# Refining a nanobody against a rust fungus hydrophobin

The starting design is a nanobody that lies against a hydrophobin from Puccinia graminis f. sp. tritici, using both its CDR loops and its framework.

Target: MNLSSLLGISMVLFSLQLQMAMVESMGCGNAGNDFKYAGCAKHLKKEAFPGGDPRYWSWMMDVIPPPWKTDHYDCKGTNYPYEVCCSIHVENIKNARDTRLAYLCRKPNGANLQL

Starting design: QLQLVESGGGLVQPGGSLRLSCEASGSTISGYLMAWYRQAPGKQRELVAWILSNGITYYADSVKGRFTISRDNAKNTVYLQMNSLRPEDTAIYYCAAWPLPLPDETFHWGKGTPVTVSS

Predicted starting complex, target first:
């Protein structure tokens, strides 16, 4: 095999791997044992952070079950852009303060939520 | 039951350091947001920092880069490492706890520990 053929085969295999990763949308298998309920989250509104300092705010958040797209779950194209994996059923997470959401949920890769 | 007792406050010169401790009893802190607030005479109480059990933190802009909040769940204790102290950091420092598993937003407060930064 010449070098051009090896590079061409490698590029095709890499592109197929990227396409397969893009088709896998929502899975909580890597979020940790306790964070098994998939959801899509959004900001609702700002409220004063508790504890009496009026200069600080937190976001109130809502979470829905992820919609089914043809062959996978996906938050794309929803008003709920943030993918989460939660420790409780996501239909029970309504108007939740962002700090409570960050306690209950992780990113699908198991990392902590940001913000 | 959750009770919070602060310690480690005192008098320190500008540029100095202090480490505050907040020991909790009556309940574990693992389900709580833990925070430090401070209040100087004649001023409104202000948030200094908070920390979740998973390590997510927040710092007020006035203390970023100088203060570090940490927690040790095994010791049921939260710490505030305060470096490069300034006279404007002079205040009573309060430990606070806020439960997270349920939508209960009642804060629990310590009695406070005074910090004075003066030459």
């Amino acid at each position: 095999m010449n070098l051009s053929s090896l590079l061409g085969i490698s590029m095709v295999l890499f592109s197929l791997q990227l396409q397969m990763a893009m088709v896998e949308s929502m899975g909580c298998g890597n979020a940790g044992n306790d964070f098994k309920y998939a959801g899509c989250a959004k900001h609702l509104k700002k409220e004063a952070f508790p504890g009496g300092d009026p200069r600080y705010w937190s976001w109130m958040m809502d979470v829905i079950p992820p919609p089914w797209k043809t062959d996978h779950y996906d938050c794309k194209g929803t008003n709920y852009p943030y993918e989460v994996c939660c420790s409780i059923h996501v239909e029970n997470i309504k108007n939740a303060r962002d700090t409570r959401l960050a306690y209950l949920c992780r990113k699908p890769n198991g990392a902590n939520l940001q913000l | 039951q959750l009770q919070l007792v602060e310690s480690g406050g005192g008098l320190v010169q500008p540029g100095g350091s202090l480490r505050l401790s907040c020991e909790a009893s009556g309940s574990t802190i693992s389900g709580y947001l833990m925070a430090w607030y401070r209040q100087a005479p004649g001023k409104q109480r202000e948030l200094v920092a908070w920390i979740l059990s998973n390590g997510i933190t927040y710092y007020a802009d006035s203390v970023k880069g100088r203060f570090t909040i940490s927690r040790d769940n095994a010791k049921n204790t939260v710490y505030l490492q305060m470096n490069s102290l300034r006279p404007e950091d002079t205040a009573i420092y309060y430990c606070a706890a806020w439960p997270l598993p349920l939508p209960d937003e009642t804060f629990h407060w310590g009695k406070g520990t005074p910090v004075t930064v003066s030459s």

Numbering is sequential along each chain, and residues are the binder's unless marked as the target's. Framework residues, including Tyr37, Glu46 and Leu47, meet the target loop from Phe49 to Tyr56. CDR3 runs along target Arg97, Arg100 and Tyr103, while CDR2 reaches target Ala102 and Asn112. None of these binders was made or assayed; structures and outcomes alike are computed.

## Variant 1

What does L102Y/E105R do in CDR3? It gives a much poorer predicted binder. Leu102 only grazes target Arg100, whereas Glu105 forms a salt bridge with target Arg97. The variant cannot be placed reliably, but an arginine here plausibly turns attraction into repulsion.

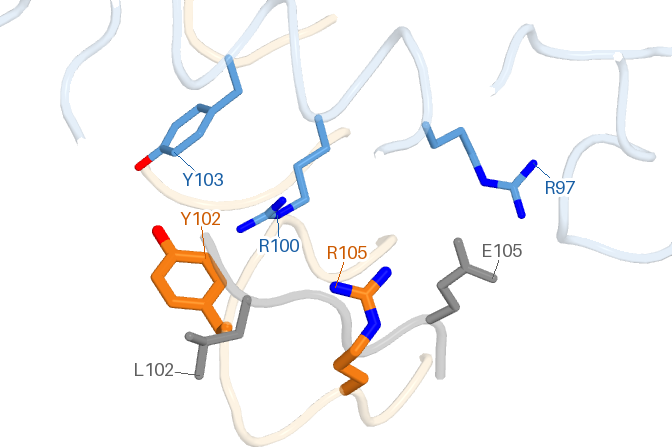
L102Y/E105R overlaid on the earlier pose, with old side chains gray, new ones orange, and target Arg97, Arg100 and Tyr103 blue. Here and below, any dashes link polar atoms that lie close in one sampled model; some don't hold up in repeat predictions, and the text doesn't count them.

## Variant 2

How does Y58F/E105D, in CDR2 and CDR3, fare? It is a better predicted binder and becomes the incumbent, the design that later replacements build on. Phe58 still rests against target Tyr56, the shorter Asp105 keeps the bridge to target Arg97, and Leu47 gains packing against target Asp53. Neither replacement can be credited alone.

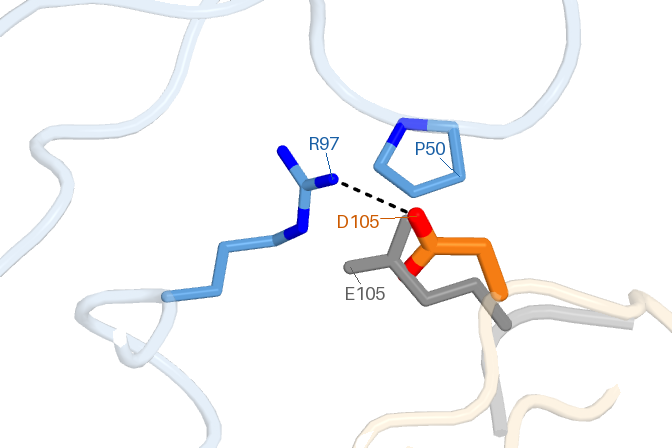
E105D beside target Pro50 and Arg97.

## Variant 3

What follows from G31E/F58T/L100Q/D105R, spanning every CDR? The result is a far poorer predicted binder, with no dependable pose. Gly31 hardly meets the target, but Phe58 contacts target Tyr56, Leu100 lies along the target helix, and Asp105 pairs with target Arg97. Lost hydrophobic packing and another charge reversal may both contribute.

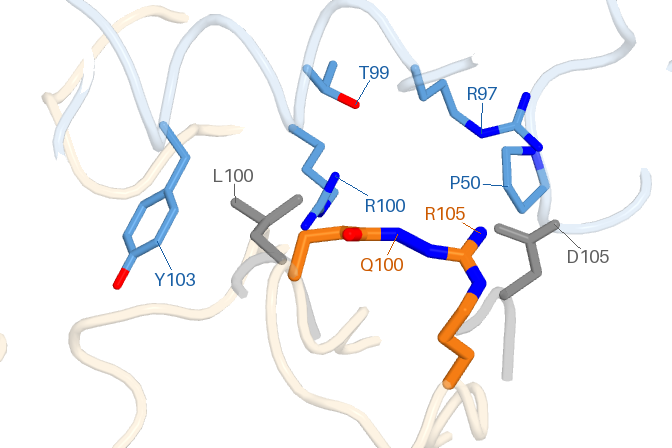
L100Q/D105R overlaid on the earlier pose, near target Arg97, Thr99, Arg100 and Tyr103.

## Variant 4

Does S53F/F107N, in CDR2 and CDR3, help? No, it is a poorer predicted binder. Phe53 reaches target Ala102, Tyr103 and Arg106, where serine made little contact, but neighbouring Asn54 loses hydrogen bonds. Polar Asn107 also gives up most of phenylalanine's contact with target Pro50 and Gly51. These losses seem to outweigh the gain.

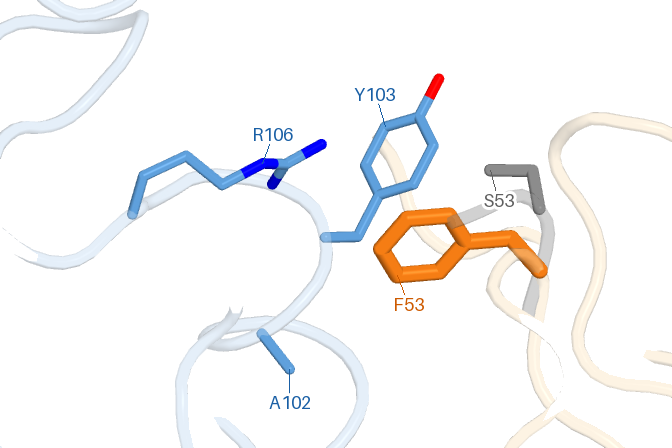
S53F beside target Ala102, Tyr103 and Arg106.

## Variant 5

What happens with L33V/W50Y, in CDR1 and CDR2? This is a much poorer predicted binder. Both original residues cover target Phe49 and Thr99. Tyr50 still does, but Val33 loses steady contact, and Asn54 loosens from target Asn112. The smaller pair may underfill this patch.

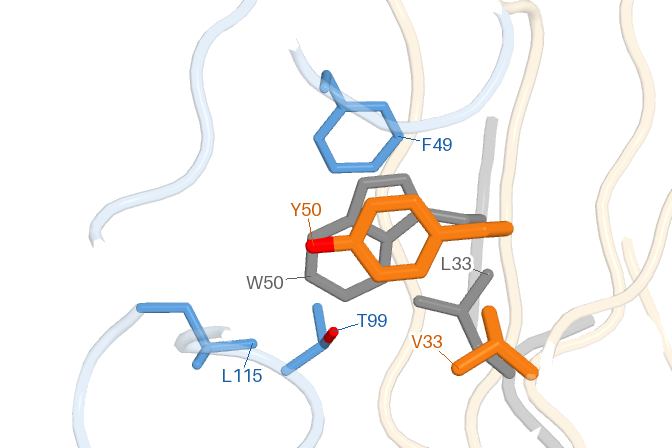
L33V/W50Y with target Phe49, Thr99 and Leu115.

## Variant 6

How does I56F/W98Y, in CDR2 and CDR3, compare? It is a poorer predicted binder. Tyr98 adds hydrogen bonds to target Arg97 and Arg100, yet Asp105 loses its salt bridge. Position 56 shifts from target Asn112 to Leu113, and Asn54 loses hydrogen bonds. The new polar contacts apparently fail to repay those lost.

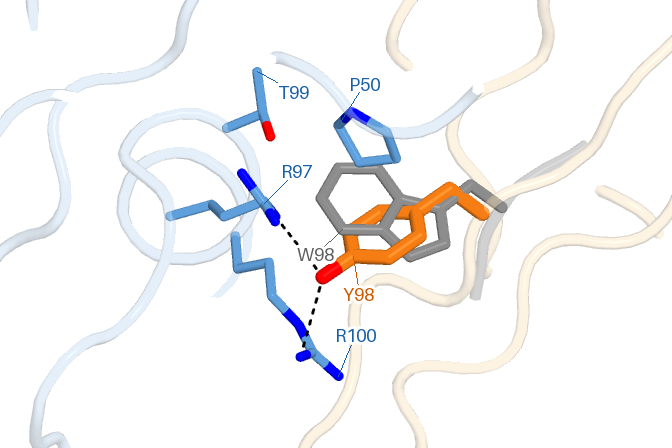
W98Y among target Pro50, Arg97 and Arg100.

## Variant 7

What comes of W50Q/S53W/L100Y/P103H, across CDR2 and CDR3? A far poorer predicted binder emerges, its placement uncertain. Ser53 and Pro103 sit at the interface's fringe, while Trp50 covers target Phe49 and Leu100 the target helix. Disturbing those hydrophobic contacts is a plausible cause.

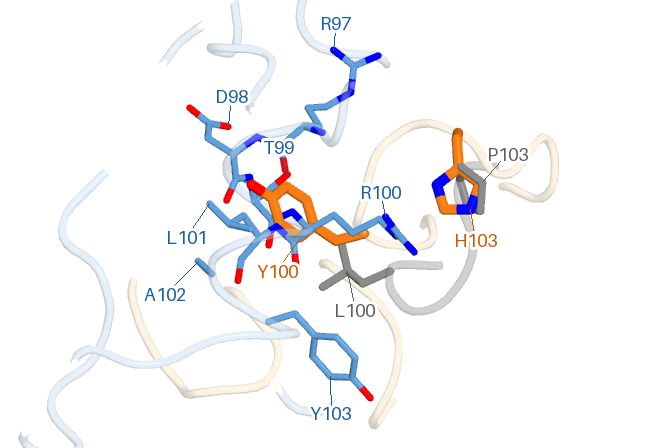
L100Y/P103H overlaid on the earlier pose, along target Arg97 to Tyr103.

## Variant 8

What if F58Y/F107Y adds hydroxyls in CDR2 and CDR3? The variant is a much poorer predicted binder and has no trustworthy pose. Tyr58 already fitted against target Tyr56 in the starting design, so suspicion falls on Tyr107, whose hydroxyl may fit badly where phenylalanine meets target Pro50 and Gly51.

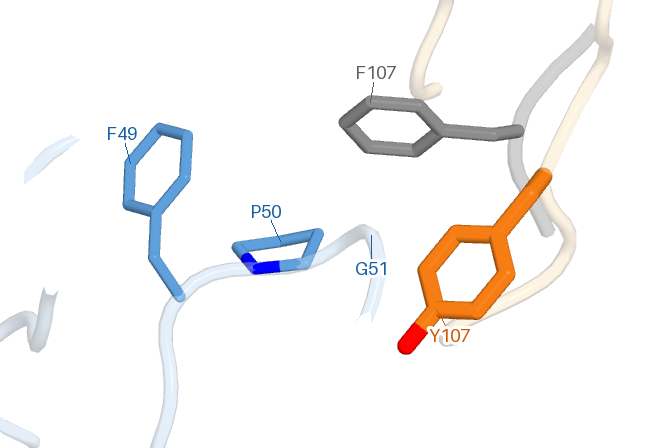
F107Y beside target Phe49, Pro50 and Gly51.

## Variant 9

Is D105W/F107M, in CDR3, an improvement? No, it makes a poorer predicted binder. Met107 preserves contact with target Pro50 and Gly51, but Trp105 forfeits the bridge to target Arg97 and finds no stable partner. The missing acid is the likelier cause.

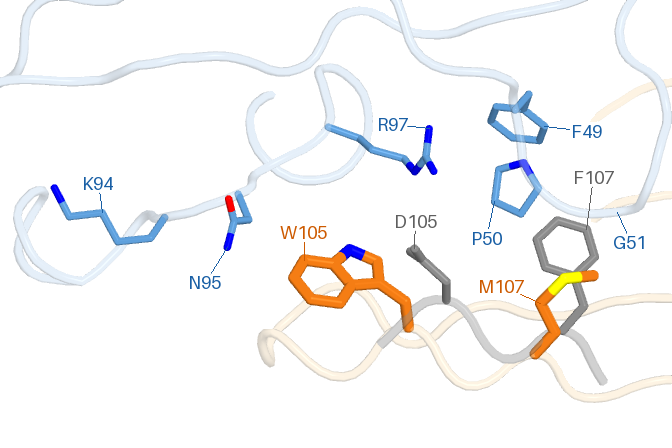
D105W/F107M near target Pro50, Gly51 and Arg97.

## Variant 10

Where does S53W/P101M, in CDR2 and CDR3, lead? It yields a poorer predicted binder. Trp53 gains packing against target Ala102 and Tyr103, but Asn54 loses its hydrogen bond to that alanine, as in the Phe53 variant. Position 101 also loses its backbone bond to target Arg100. Bulk at 53 may displace its neighbour.

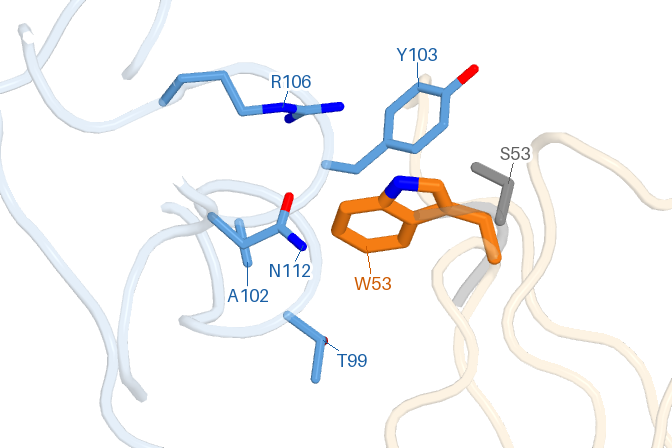
S53W near target Ala102, Tyr103 and Asn112.

## Variant 11

What is the effect of N54W/F107P, in CDR2 and CDR3? It is a far poorer predicted binder, without a reliable placement. Tryptophan probably cannot reproduce Asn54's hydrogen bonds with target Ala102 and Asn112, and proline may distort CDR3 where Phe107 meets target Pro50.

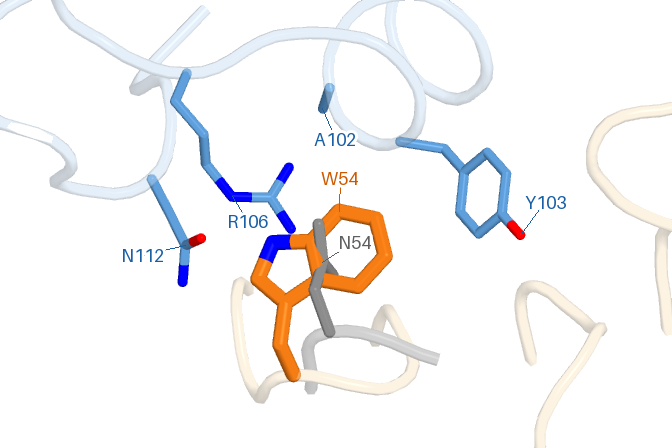
N54W with target Ala102, Arg106 and Asn112.

## Variant 12

How does G31P/P101A/T106I/F107L, in CDR1 and CDR3, fare? A better predicted binder results and becomes the incumbent. Ala101 keeps the backbone bond to target Arg100 but leaves target Tyr103, and Leu107 keeps target Pro50 but leaves Gly51. Positions 31 and 106 remain peripheral. The contacts do not explain the gain.

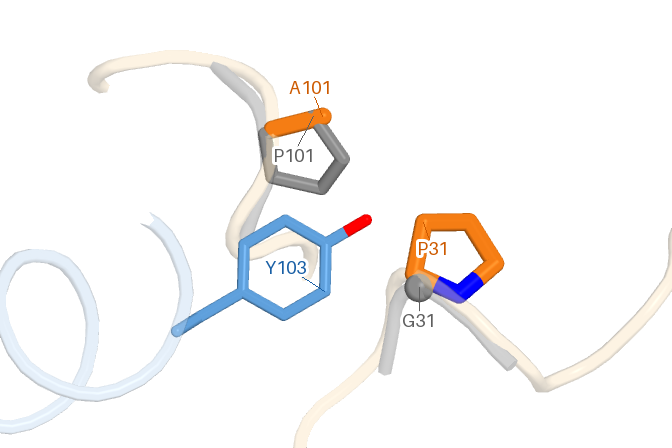
G31P/P101A near target Tyr103.

## Variant 13

What does L33F/F58L do in CDR1 and CDR2? It produces a much poorer predicted binder. Phe33 keeps target Thr99 and adds Phe49, but Leu58 only brushes target Tyr56, and Asn54 loses a backbone bond. Crowding at 33 or the missing ring at 58 could be responsible.

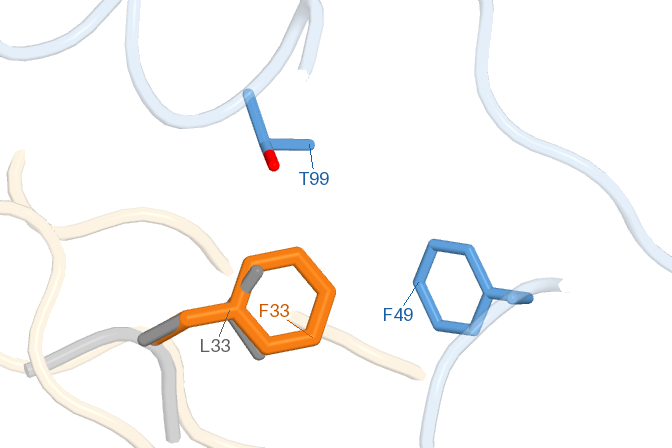
L33F beside target Phe49 and Thr99.

## Variant 14

Does P103D/L107M, in CDR3, change matters? Hardly: it is a comparable predicted binder, and the incumbent stays. Asp103 drops a marginal contact with target Arg100, while Met107 keeps target Pro50 and adds Gly51. Either flexible hydrophobic side chain seems acceptable at 107.

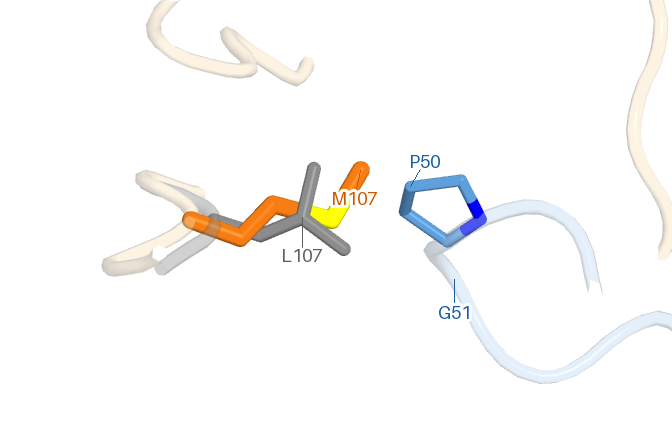
L107M beside target Pro50 and Gly51.

## Variant 15

What about F58L/L107F, in CDR2 and CDR3? This is a far poorer predicted binder. Leu58 still touches target Tyr56 and Phe107 regains target Gly51, though Leu47 leaves target Phe49. These shifts scarcely explain so large a drop. Since earlier incumbents carried Phe107 and both Leu58 variants fare badly, the ring at 58 probably matters.

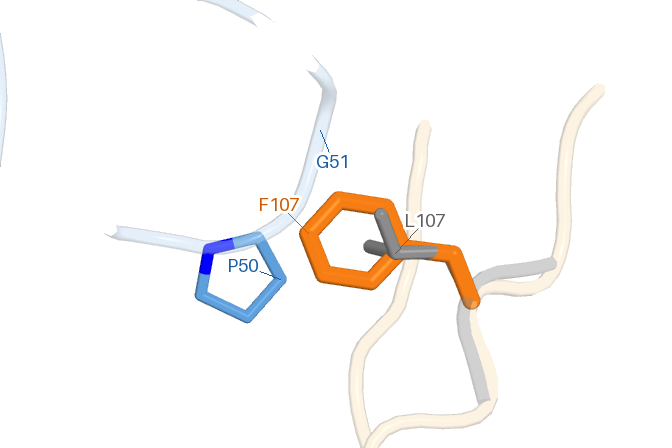
L107F beside target Pro50 and Gly51.

## Variant 16

How does L52I/W98L, in CDR2 and CDR3, compare? It is a better predicted binder and takes over as incumbent. Ile52 retains target Ala102. The smaller Leu98 keeps target Pro50 and leaves Phe49, which the binder's Leu33 now touches. Asp105 settles against target Pro50, although near the like-charged target Glu47. Less crowding may help, but neither replacement is isolated.

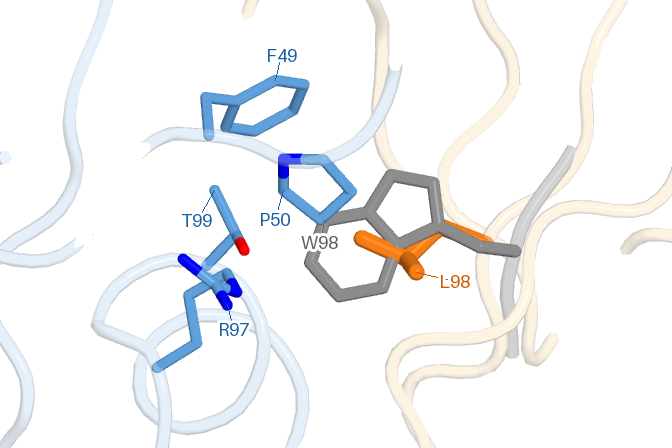
W98L among target Phe49, Pro50, Arg97 and Thr99.

## Variant 17

What follows from P99D/A101L in CDR3? It is about as good a predicted binder, so the incumbent remains. Position 99 has no lasting contact either way. Leu101 keeps the backbone bond and adds target Tyr103, perhaps offset by packing lost at Leu98 and Pro103.

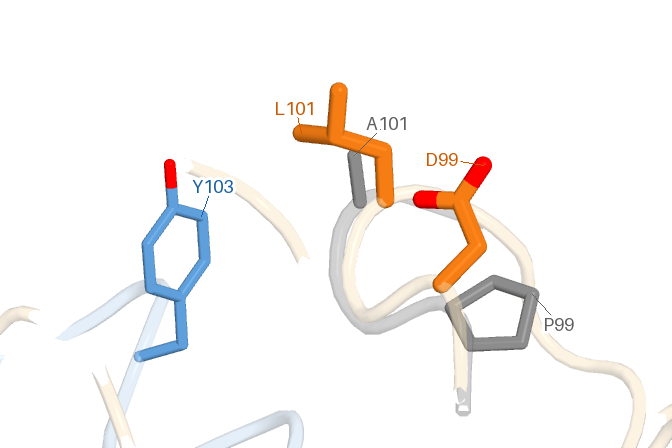
P99D/A101L near target Tyr103.

## What this target wants

The best design is variant 16, a far better predicted binder than the start, carrying G31P/L52I/Y58F/W98L/P101A/E105D/T106I/F107L.

Final design: QLQLVESGGGLVQPGGSLRLSCEASGSTISPYLMAWYRQAPGKQRELVAWIISNGITFYADSVKGRFTISRDNAKNTVYLQMNSLRPEDTAIYYCAALPLALPDDILHWGKGTPVTVSS

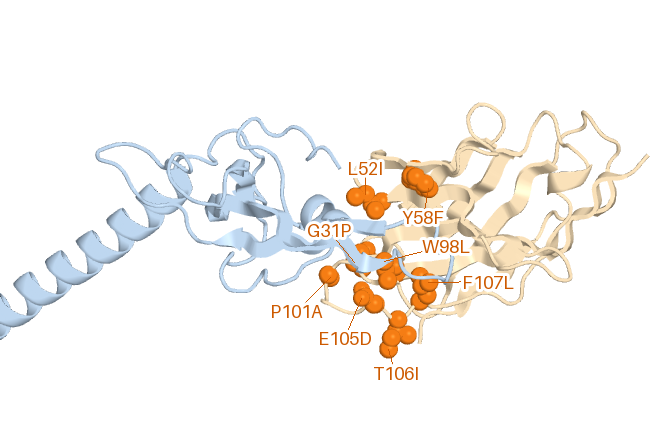
The final complex, with target pale blue, binder pale orange, and side chains differing from the start as orange spheres.

Replacements always came in groups, so preferences at single positions are inferences. The predictions favor hydrophobic cover: Leu33 and Trp50 over target Phe49 and Thr99, an aromatic ring at 58 against target Tyr56, and Leu100 along the target helix. Beside target Pro50, they favor leucine at 98 and leucine or methionine at 107. Framework Tyr37, Glu46, Leu47 and Trp109 also hold the target loop, but were never varied.

The favored polar anchors are Asn54, bonded to target Ala102 and Asn112, an acid at 105 facing target Arg97, and the CDR3 backbone from 100 to 102, bonded to target Arg100. The predictions argue against removing that acid, adding bulk at 53 or 54, shrinking 33 and 50 together, losing the ring at 58, or placing a polar residue or proline at 107.